Student: The target is a tetratricopeptide repeat protein: MAEQQEQVAPDAMMTRIGQVVMLHHGGDREEARGRFLDLWAEIGEDGDPLHRCTLAHYMADTQDDPSDELAWDLRALSAAEELSDERVAEHHQSLAMRAFYPSLHLNLAADYVKLGRSEAARSHLRRARSSVGALGDDSYGDGIRAAIGRLELRLDGDGSPGEGSGPHGPDGPGGETLGPPRQRP

The starting minibinder is: SSFWIMEVERISKKEFDKLKKLALKLGGKYDEEFESLVFPDSSKNEVVRLYETPKGEFFVLRLRNLNKRR

In silico complex, binder last:
């Protein structure tokens, strides 16, 4: 008597995106970038905004040029904003999407720091801070709060980007918890 | 329409081995298409995939379906 598979079938596109992320983490950054581009084209402009947000977020991690990294992080935020309008009505299913906003804005803040745009970085960092209420009291939420604090300290100090405070490990939003994580070094 | 959230996490061999044991208890199966050991975690409405790369790295991919009011 198969206990009917009430399980909802897994999202194949999300699985394919995840496999490319693993390829990137394994050191094949150029190949990961190419595969992300293929998936991006397959998804299309009218495709599922969750797929677009997720892919764009991880694609930013593969970029060598900070301007390209920023462009992909902006695409991720844009796709997430499409989801927020539709997902607010689906309140009990929006919890993990709410957790996306702190990491999305934190990534943008970090990108703007790399580009020497401190005011834009501060603006996004404030948005990341103001949205942390959606994070749990778990290791992911702690990691995001810590990364926000480190960047706030960097921007409040002499504003000297690139000093040897190169954060390691989870200097991006925690790479081992909920939300679209950045690469762990 | 389904809303899936995806997380990828690098994990230790020790944690990987723990998750493999859990997969066996939860009816995990090897998925040839995605080359991963997959098992459901119905307590969180997740599908969990375990990967071991040729370089000996271990990853867990979690897919959570947010649209489960079916």
């Amino acid at each position: 008597m198969a206990e009917q598979q009430e399980q909802v079938a897994p999202d194949a596109m999300m699985t394919r995106i995840g496999q490319v992320v693993m390829l990137h983490h394994g050191g094949d950054r150029e190949e990961a970038r190419g595969r992300f581009l293929d998936l991006w084209a397959e998804i299309g402009e009218d495709g599922d905004p969750l797929h677009r947000c997720t892919l764009a977020h991880y694609m930013a991690d593969t970029q060598d040029d900070p301007s390209d990294e920023l462009a992909w992080d902006l695409r991720a935020l844009s796709a997430a904003e499409e989801l927020s309008d539709e997902r607010v009505a689906e309140h009990h299913q929006s919890l993990a999407m709410r957790a996306f906003y702190p990491s999305l804005h934190l990534n943008l803040a970090a990108d703007y720091v790399k580009l020497g745009r401190s005011e834009a970085a501060r603006s996004h960092l404030r948005r990341a801070r103001s949205s942390v209420g959606a994070l749990g009291d778990d290791s992911y939420g702690d990691g995001i709060r810590a990364a926000i604090g480190r960047l706030e300290l960097r921007l409040d100090g002499d504003g000297s980007p690139g000093e040897g405070s190169g954060p390691h490990g989870p200097d991006g939003p925690g790479g081992e918890t909920l939300g679209p994580p950045r690469q762990r070094p | 329409s389904s809303f899936w959230i995806m997380e990828v996490e690098r994990i230790s061999k020790k944690e990987f081995d723990k998750l493999k044991k859990l997969a066996l208890k939860l009816g995990g199966k090897y998925d040839e298409e995605f080359e991963s050991l997959v098992f459901p975690d119905s307590s969180k409405n997740e599908v969990v995939r375990l990967y071991e790369t040729p370089k000996g790295e271990f990853f867990v991919l979690r897919l959570r379906n947010l649209n489960k009011r079916r």

Tutor: All structures and binding effects here are computed predictions, plausible but unmeasured.

Student: What do the binder substitutions E7→L and L61→N do?

Tutor: They are predicted to impair binding severely. Binder E7 originally rests against target T177 and L178, and binder L61 against target G18 and M22. The mutant cannot be placed reliably, but polar asparagine probably suits that nonpolar helix surface poorly.

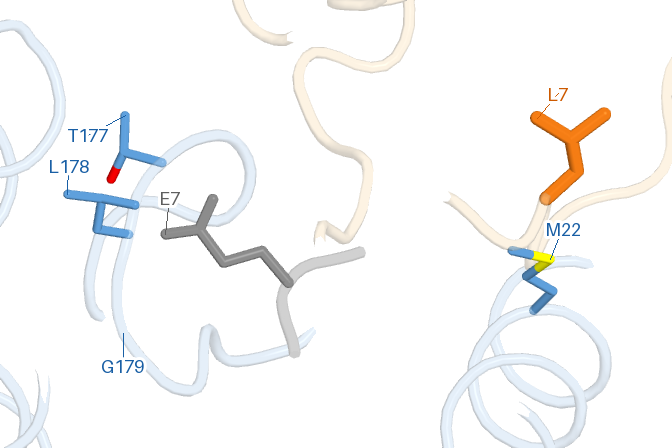
E7→L overlaid on the earlier pose near target T177 and L178, with the old side chain gray, the new orange and target residues blue. Here and below, any dashes link polar atoms that lie close in one sampled model; the text follows the consensus of the predictions, so the two can differ.

Student: What about V8→T, F34→D and R49→N?

Tutor: This mutant ranks lower than the start, and its pose is uncertain. Binder V8 normally covers target G18, V21 and M22, binder F34 spans target A12, T15, R16 and Q19, and binder R49 meets target T15. Polar replacements for valine and phenylalanine may spoil that packing.

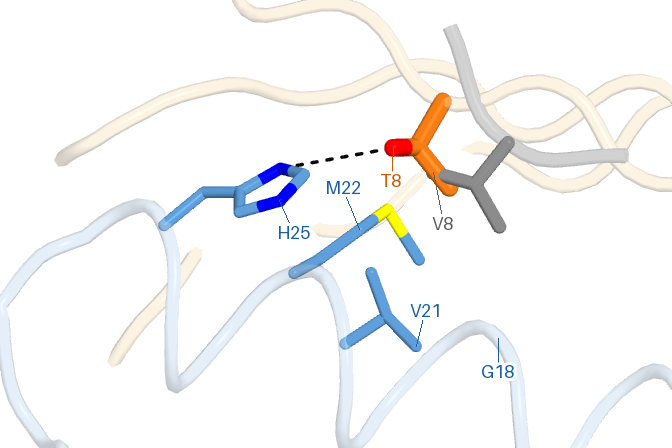
V8→T beside target G18, V21 and M22.

Student: And E57→Q with R70→Q?

Tutor: The modelled interaction gets much stronger, so both are kept. Binder E57 only grazes target G26, whereas glutamine hydrogen-bonds to its backbone. An amide can donate a hydrogen bond where a carboxylate cannot, which may explain the gain. Binder position 70 has no lasting contact either way.

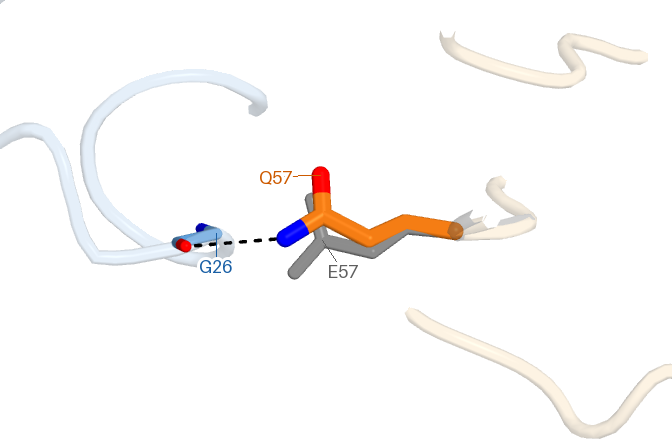
E57→Q beside target G26, with the old binder overlaid on the new pose.

Student: From there, how do M6→R and L61→D fare?

Tutor: They are predicted to be highly deleterious. Binder M6 lies against target M14, I17, G18 and Y58, and binder L61 shares the G18 contact. No reliable pose emerges, possibly because burying charges on this patch is costly.

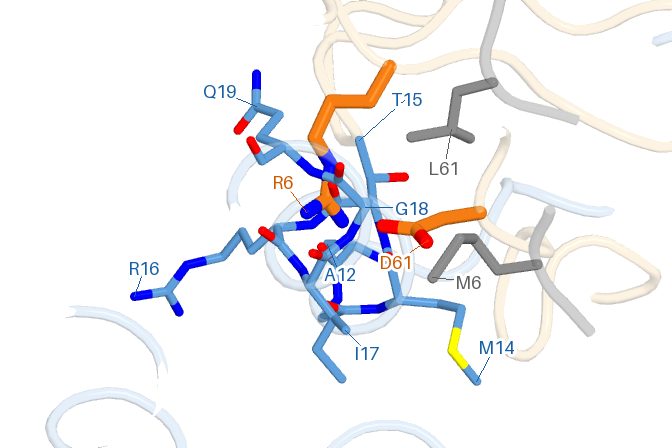
M6→R and L61→D overlaid on the earlier pose near target M14, I17 and G18.

Student: What happens with W4→I, E7→W, L61→H and R64→M?

Tutor: The mutant ranks lower. Isoleucine gives up the tryptophan's contacts with target V8, P10 and D11, while histidine keeps target G18 but loses M22. The new binder W7 only brushes the target, and position 64 stays unengaged. Reduced nonpolar packing is a likely cause.

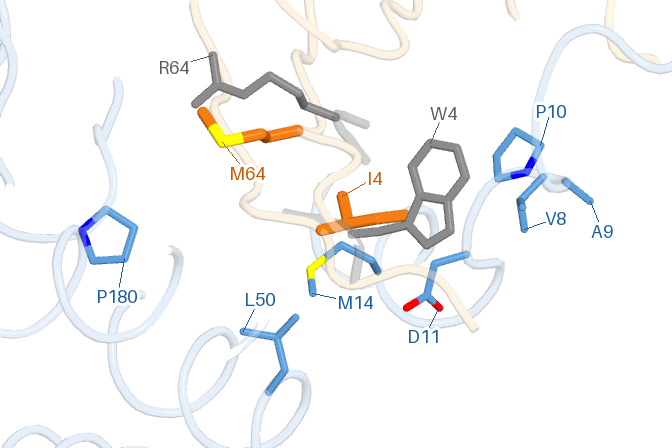
W4→I and R64→M with target V8, P10, D11 and M14.

Student: How about F3→I, W4→Y, L61→M and Q70→R?

Tutor: Together they are predicted to be neutral, and none is kept. In a shifted pose, binder position 3 loses target L83 and A96, and position 4 again sheds its packing. Methionine adds target T15 to G18 and M22, while binder position 70 remains free. Gains and losses may cancel.

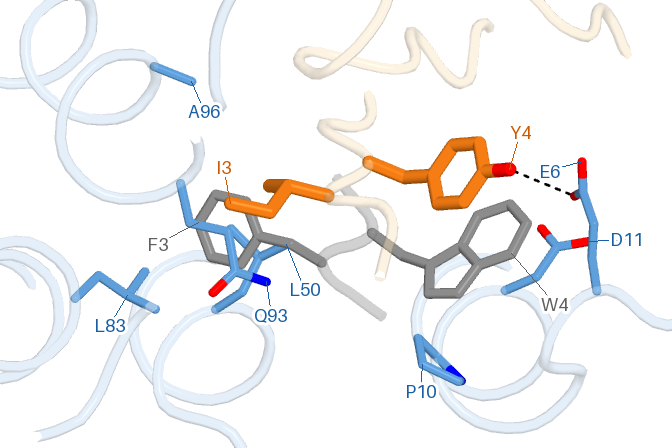
F3→I and W4→Y with target P10, L50, Q93 and A96.

Student: And M6→L, P40→Y, Y51→Q and L61→M?

Tutor: These are predicted to improve binding, giving the best design so far. The pose shifts, and binder L6 trades target M14 for T54 and gains a backbone hydrogen bond to target Y58. Flexible binder M61 adds target T15 and Q19. Binder Q51 preserves the hydrogen bond to target Q19, and binder Y40 makes no stable contact. A closer fit along the helices seems plausible, though no substitution is isolated.

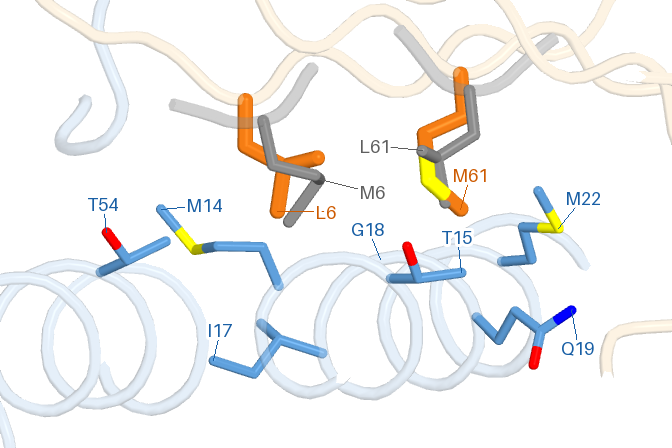
M6→L and L61→M with target T15, G18, Q19 and T54.

Student: What follows from E9→G, F34→N, R49→F and L63→W?

Tutor: The modelled interaction gets far weaker. Binder N34 hydrogen-bonds to target T15 but lacks the ring's broad packing. Binder F49 still meets target T15, and binder G9 is unengaged. The bulky tryptophan adds target P10 and G18, perhaps displacing binder L6, which loses target I17, G18 and T54.

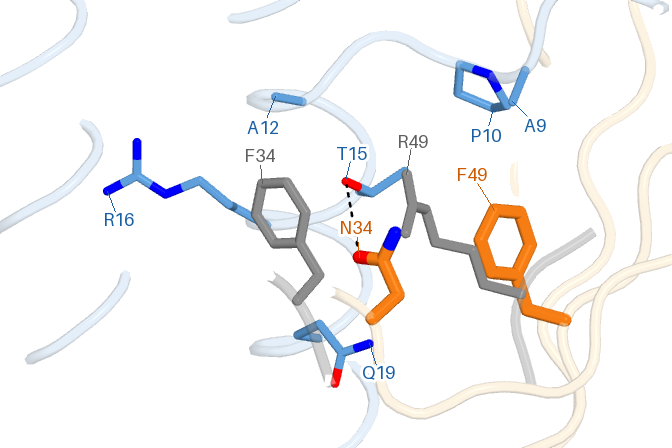
F34→N and R49→F with target A12, T15, R16 and Q19.

Student: What about W4→H, I5→R, Q57→S and R69→N?

Tutor: That mutant ranks much lower. It sits differently, with the four positions losing target V8, F100, G26 and H92, respectively. Arginine may be unwelcome beside the target's aromatic F100, and serine may be too short for the backbone hydrogen bond.

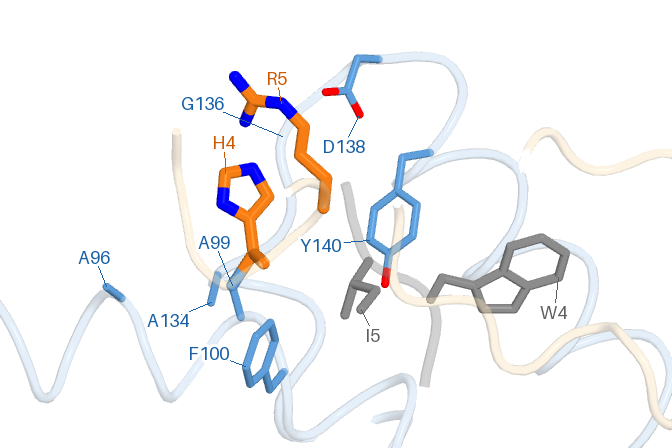
W4→H and I5→R near target F100 and Y140, with the old binder overlaid on the new pose.

Student: And R10→W, F59→L and R69→S?

Tutor: Predicted binding is badly impaired. Beforehand, binder F59 lies across target M22 and H25, binder R10 skims target H25, and binder R69 meets target H92. Losing the flat ring could matter, but there is no dependable pose to confirm it.

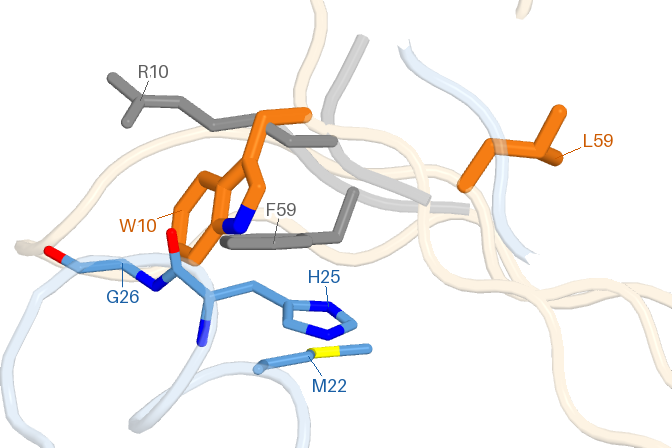
F59→L and R10→W overlaid on the earlier pose near target M22 and H25.

Student: How do S2→W, F3→V, F34→L and F59→Y compare?

Tutor: They rank far below the best design so far. Binder W2 grazes target L50 and binder V3 adds target Q93, but leucine at 34 retains side-chain packing only with target T15. The tyrosine hydrogen-bonds to the backbone of target M22 and G26 while losing H25, and binder Q57 loses its own bond. The new polar contacts apparently fail to compensate.

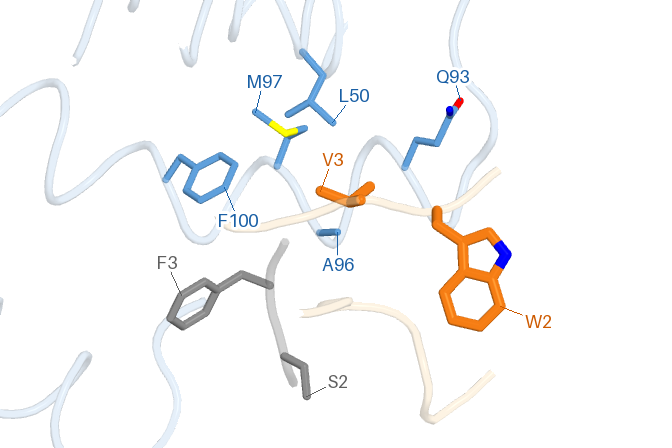
F3→V and S2→W near target L50, Q93 and A96, with the old binder overlaid on the new pose.

Student: What do S2→N, F3→I and I5→L do?

Tutor: They are predicted to be beneficial, and all carry forward. Binder position 3 expands from target A96 to Q93, M97 and F100 as well. Binder L5 keeps target F100 and swaps P180 for Y140, while binder N2 makes only glancing contacts. Elsewhere, binder S1 hydrogen-bonds through its backbone to target Q93, and binder R64 forms a salt bridge with target D138. The aliphatic pair may fit this nonpolar patch better, though F3→I also appears in the neutral mutant, so context probably matters.

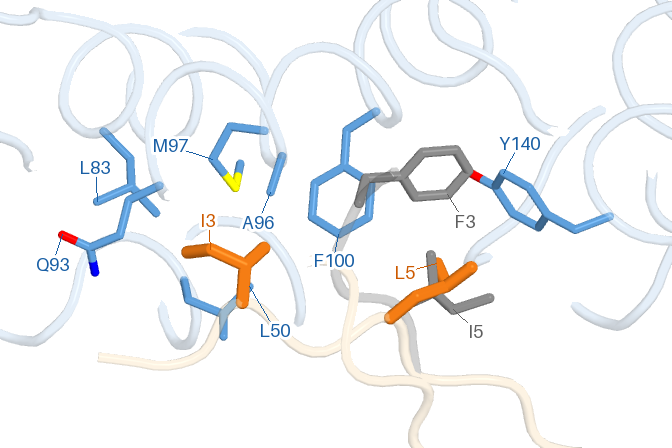
F3→I and I5→L near target M97, F100 and Y140, with the old binder overlaid on the new pose.

Student: And N2→D, E9→N, F59→Q and R69→E?

Tutor: The modelled interaction weakens. Glutamine hydrogen-bonds to the backbone of target M22 but loses H25, again suggesting that the ring is useful. The other substituted positions hardly engage the target. As the pose shifts, binder I3 also loses target A96 and M97.

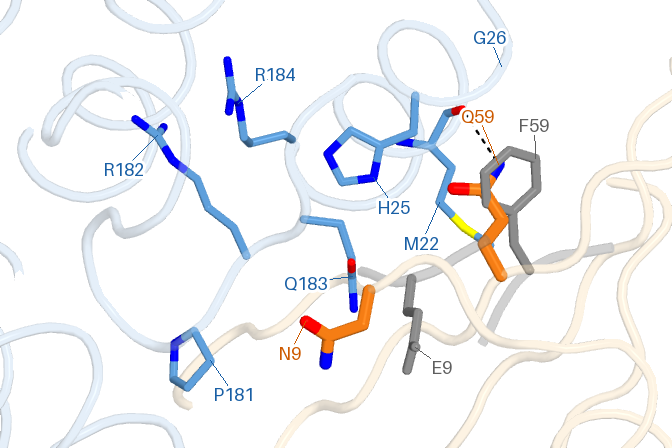
F59→Q and E9→N with target M22, H25 and Q183.

Student: What about E9→Q with K55→H?

Tutor: This pair is predicted to be deleterious. Binder position 9 skims target Q183 either way, but binder K55 has a salt bridge to target D28 that the shorter, mostly uncharged histidine loses. That probably contributes, although binder S1 loses its hydrogen bond too.

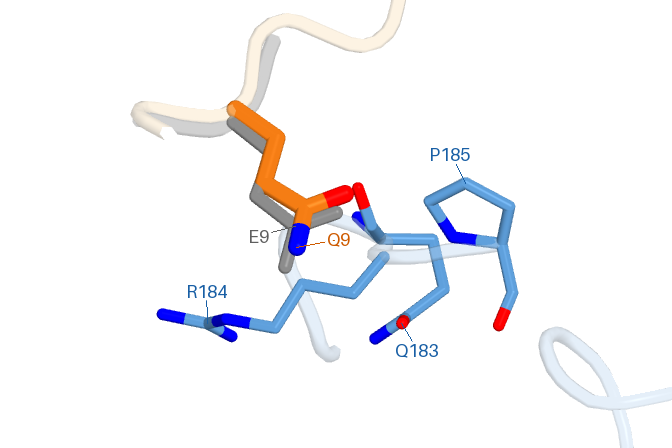
E9→Q near target Q183 and R184.

Student: How do E7→R, Q57→H and R64→K fare?

Tutor: The mutant ranks far lower. It adopts another pose, where binder position 7, previously barely engaged, forms a salt bridge with target D11 and touches M14. Histidine loses the bond to target G26, and lysine, despite its charge, loses the bridge to target D138. The new charge pair may favor a poorer arrangement.

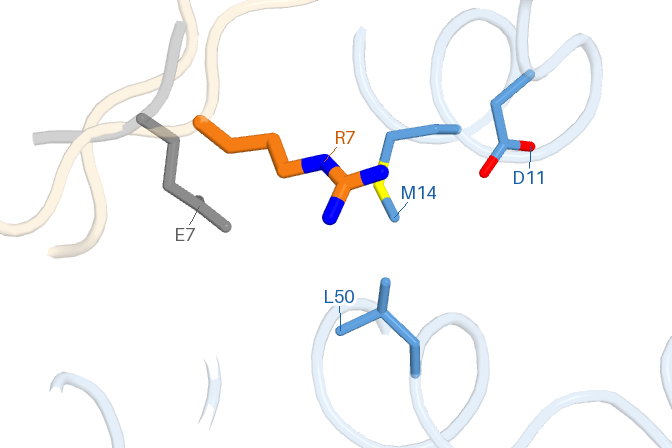
E7→R near target D11 and M14, with the old binder overlaid on the new pose.

Student: Which design is best overall?

Tutor: The one carrying S2→N, F3→I, I5→L, M6→L, P40→Y, Y51→Q, E57→Q, L61→M and R70→Q ranks far above the start, with a confidently predicted interface: SNIWLLEVERISKKEFDKLKKLALKLGGKYDEEFESLVFYDSSKNEVVRLQETPKGQFFVMRLRNLNKRQ

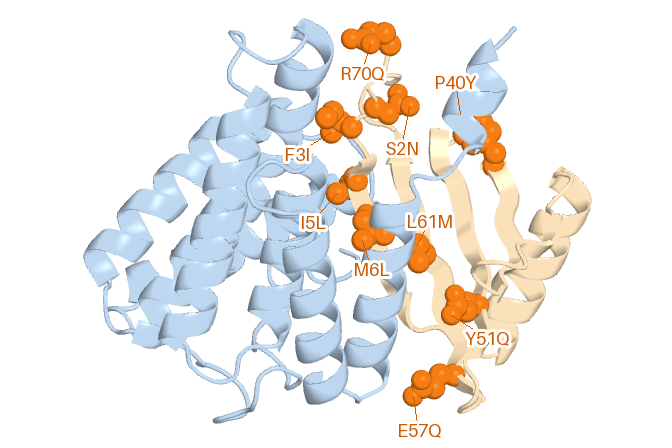
The final complex, with the target pale blue, the binder pale orange and side chains that differ from the start as orange spheres.

Student: So what does this target want from a binder?

Tutor: The predictions favor nonpolar coverage of the target helix around G18 and M22, supplied by binder strand residues L6, V8, F59 and M61 and loop residue F34. They also favor aliphatic side chains at binder positions 3 and 5, against the patch around target F100. Around this packing, binder Q51 and Q57 offer amides to target Q19 and the G26 backbone, while binder K55 and R64 pair with target D28 and D138.

Because substitutions come in groups, individual preferences remain inferences. Still, the predictions argue against charged or polar side chains at binder positions 5, 6, 8 and 61, against replacing the phenylalanines at 34 and 59, and against sacrificing established packing for an extra hydrogen bond.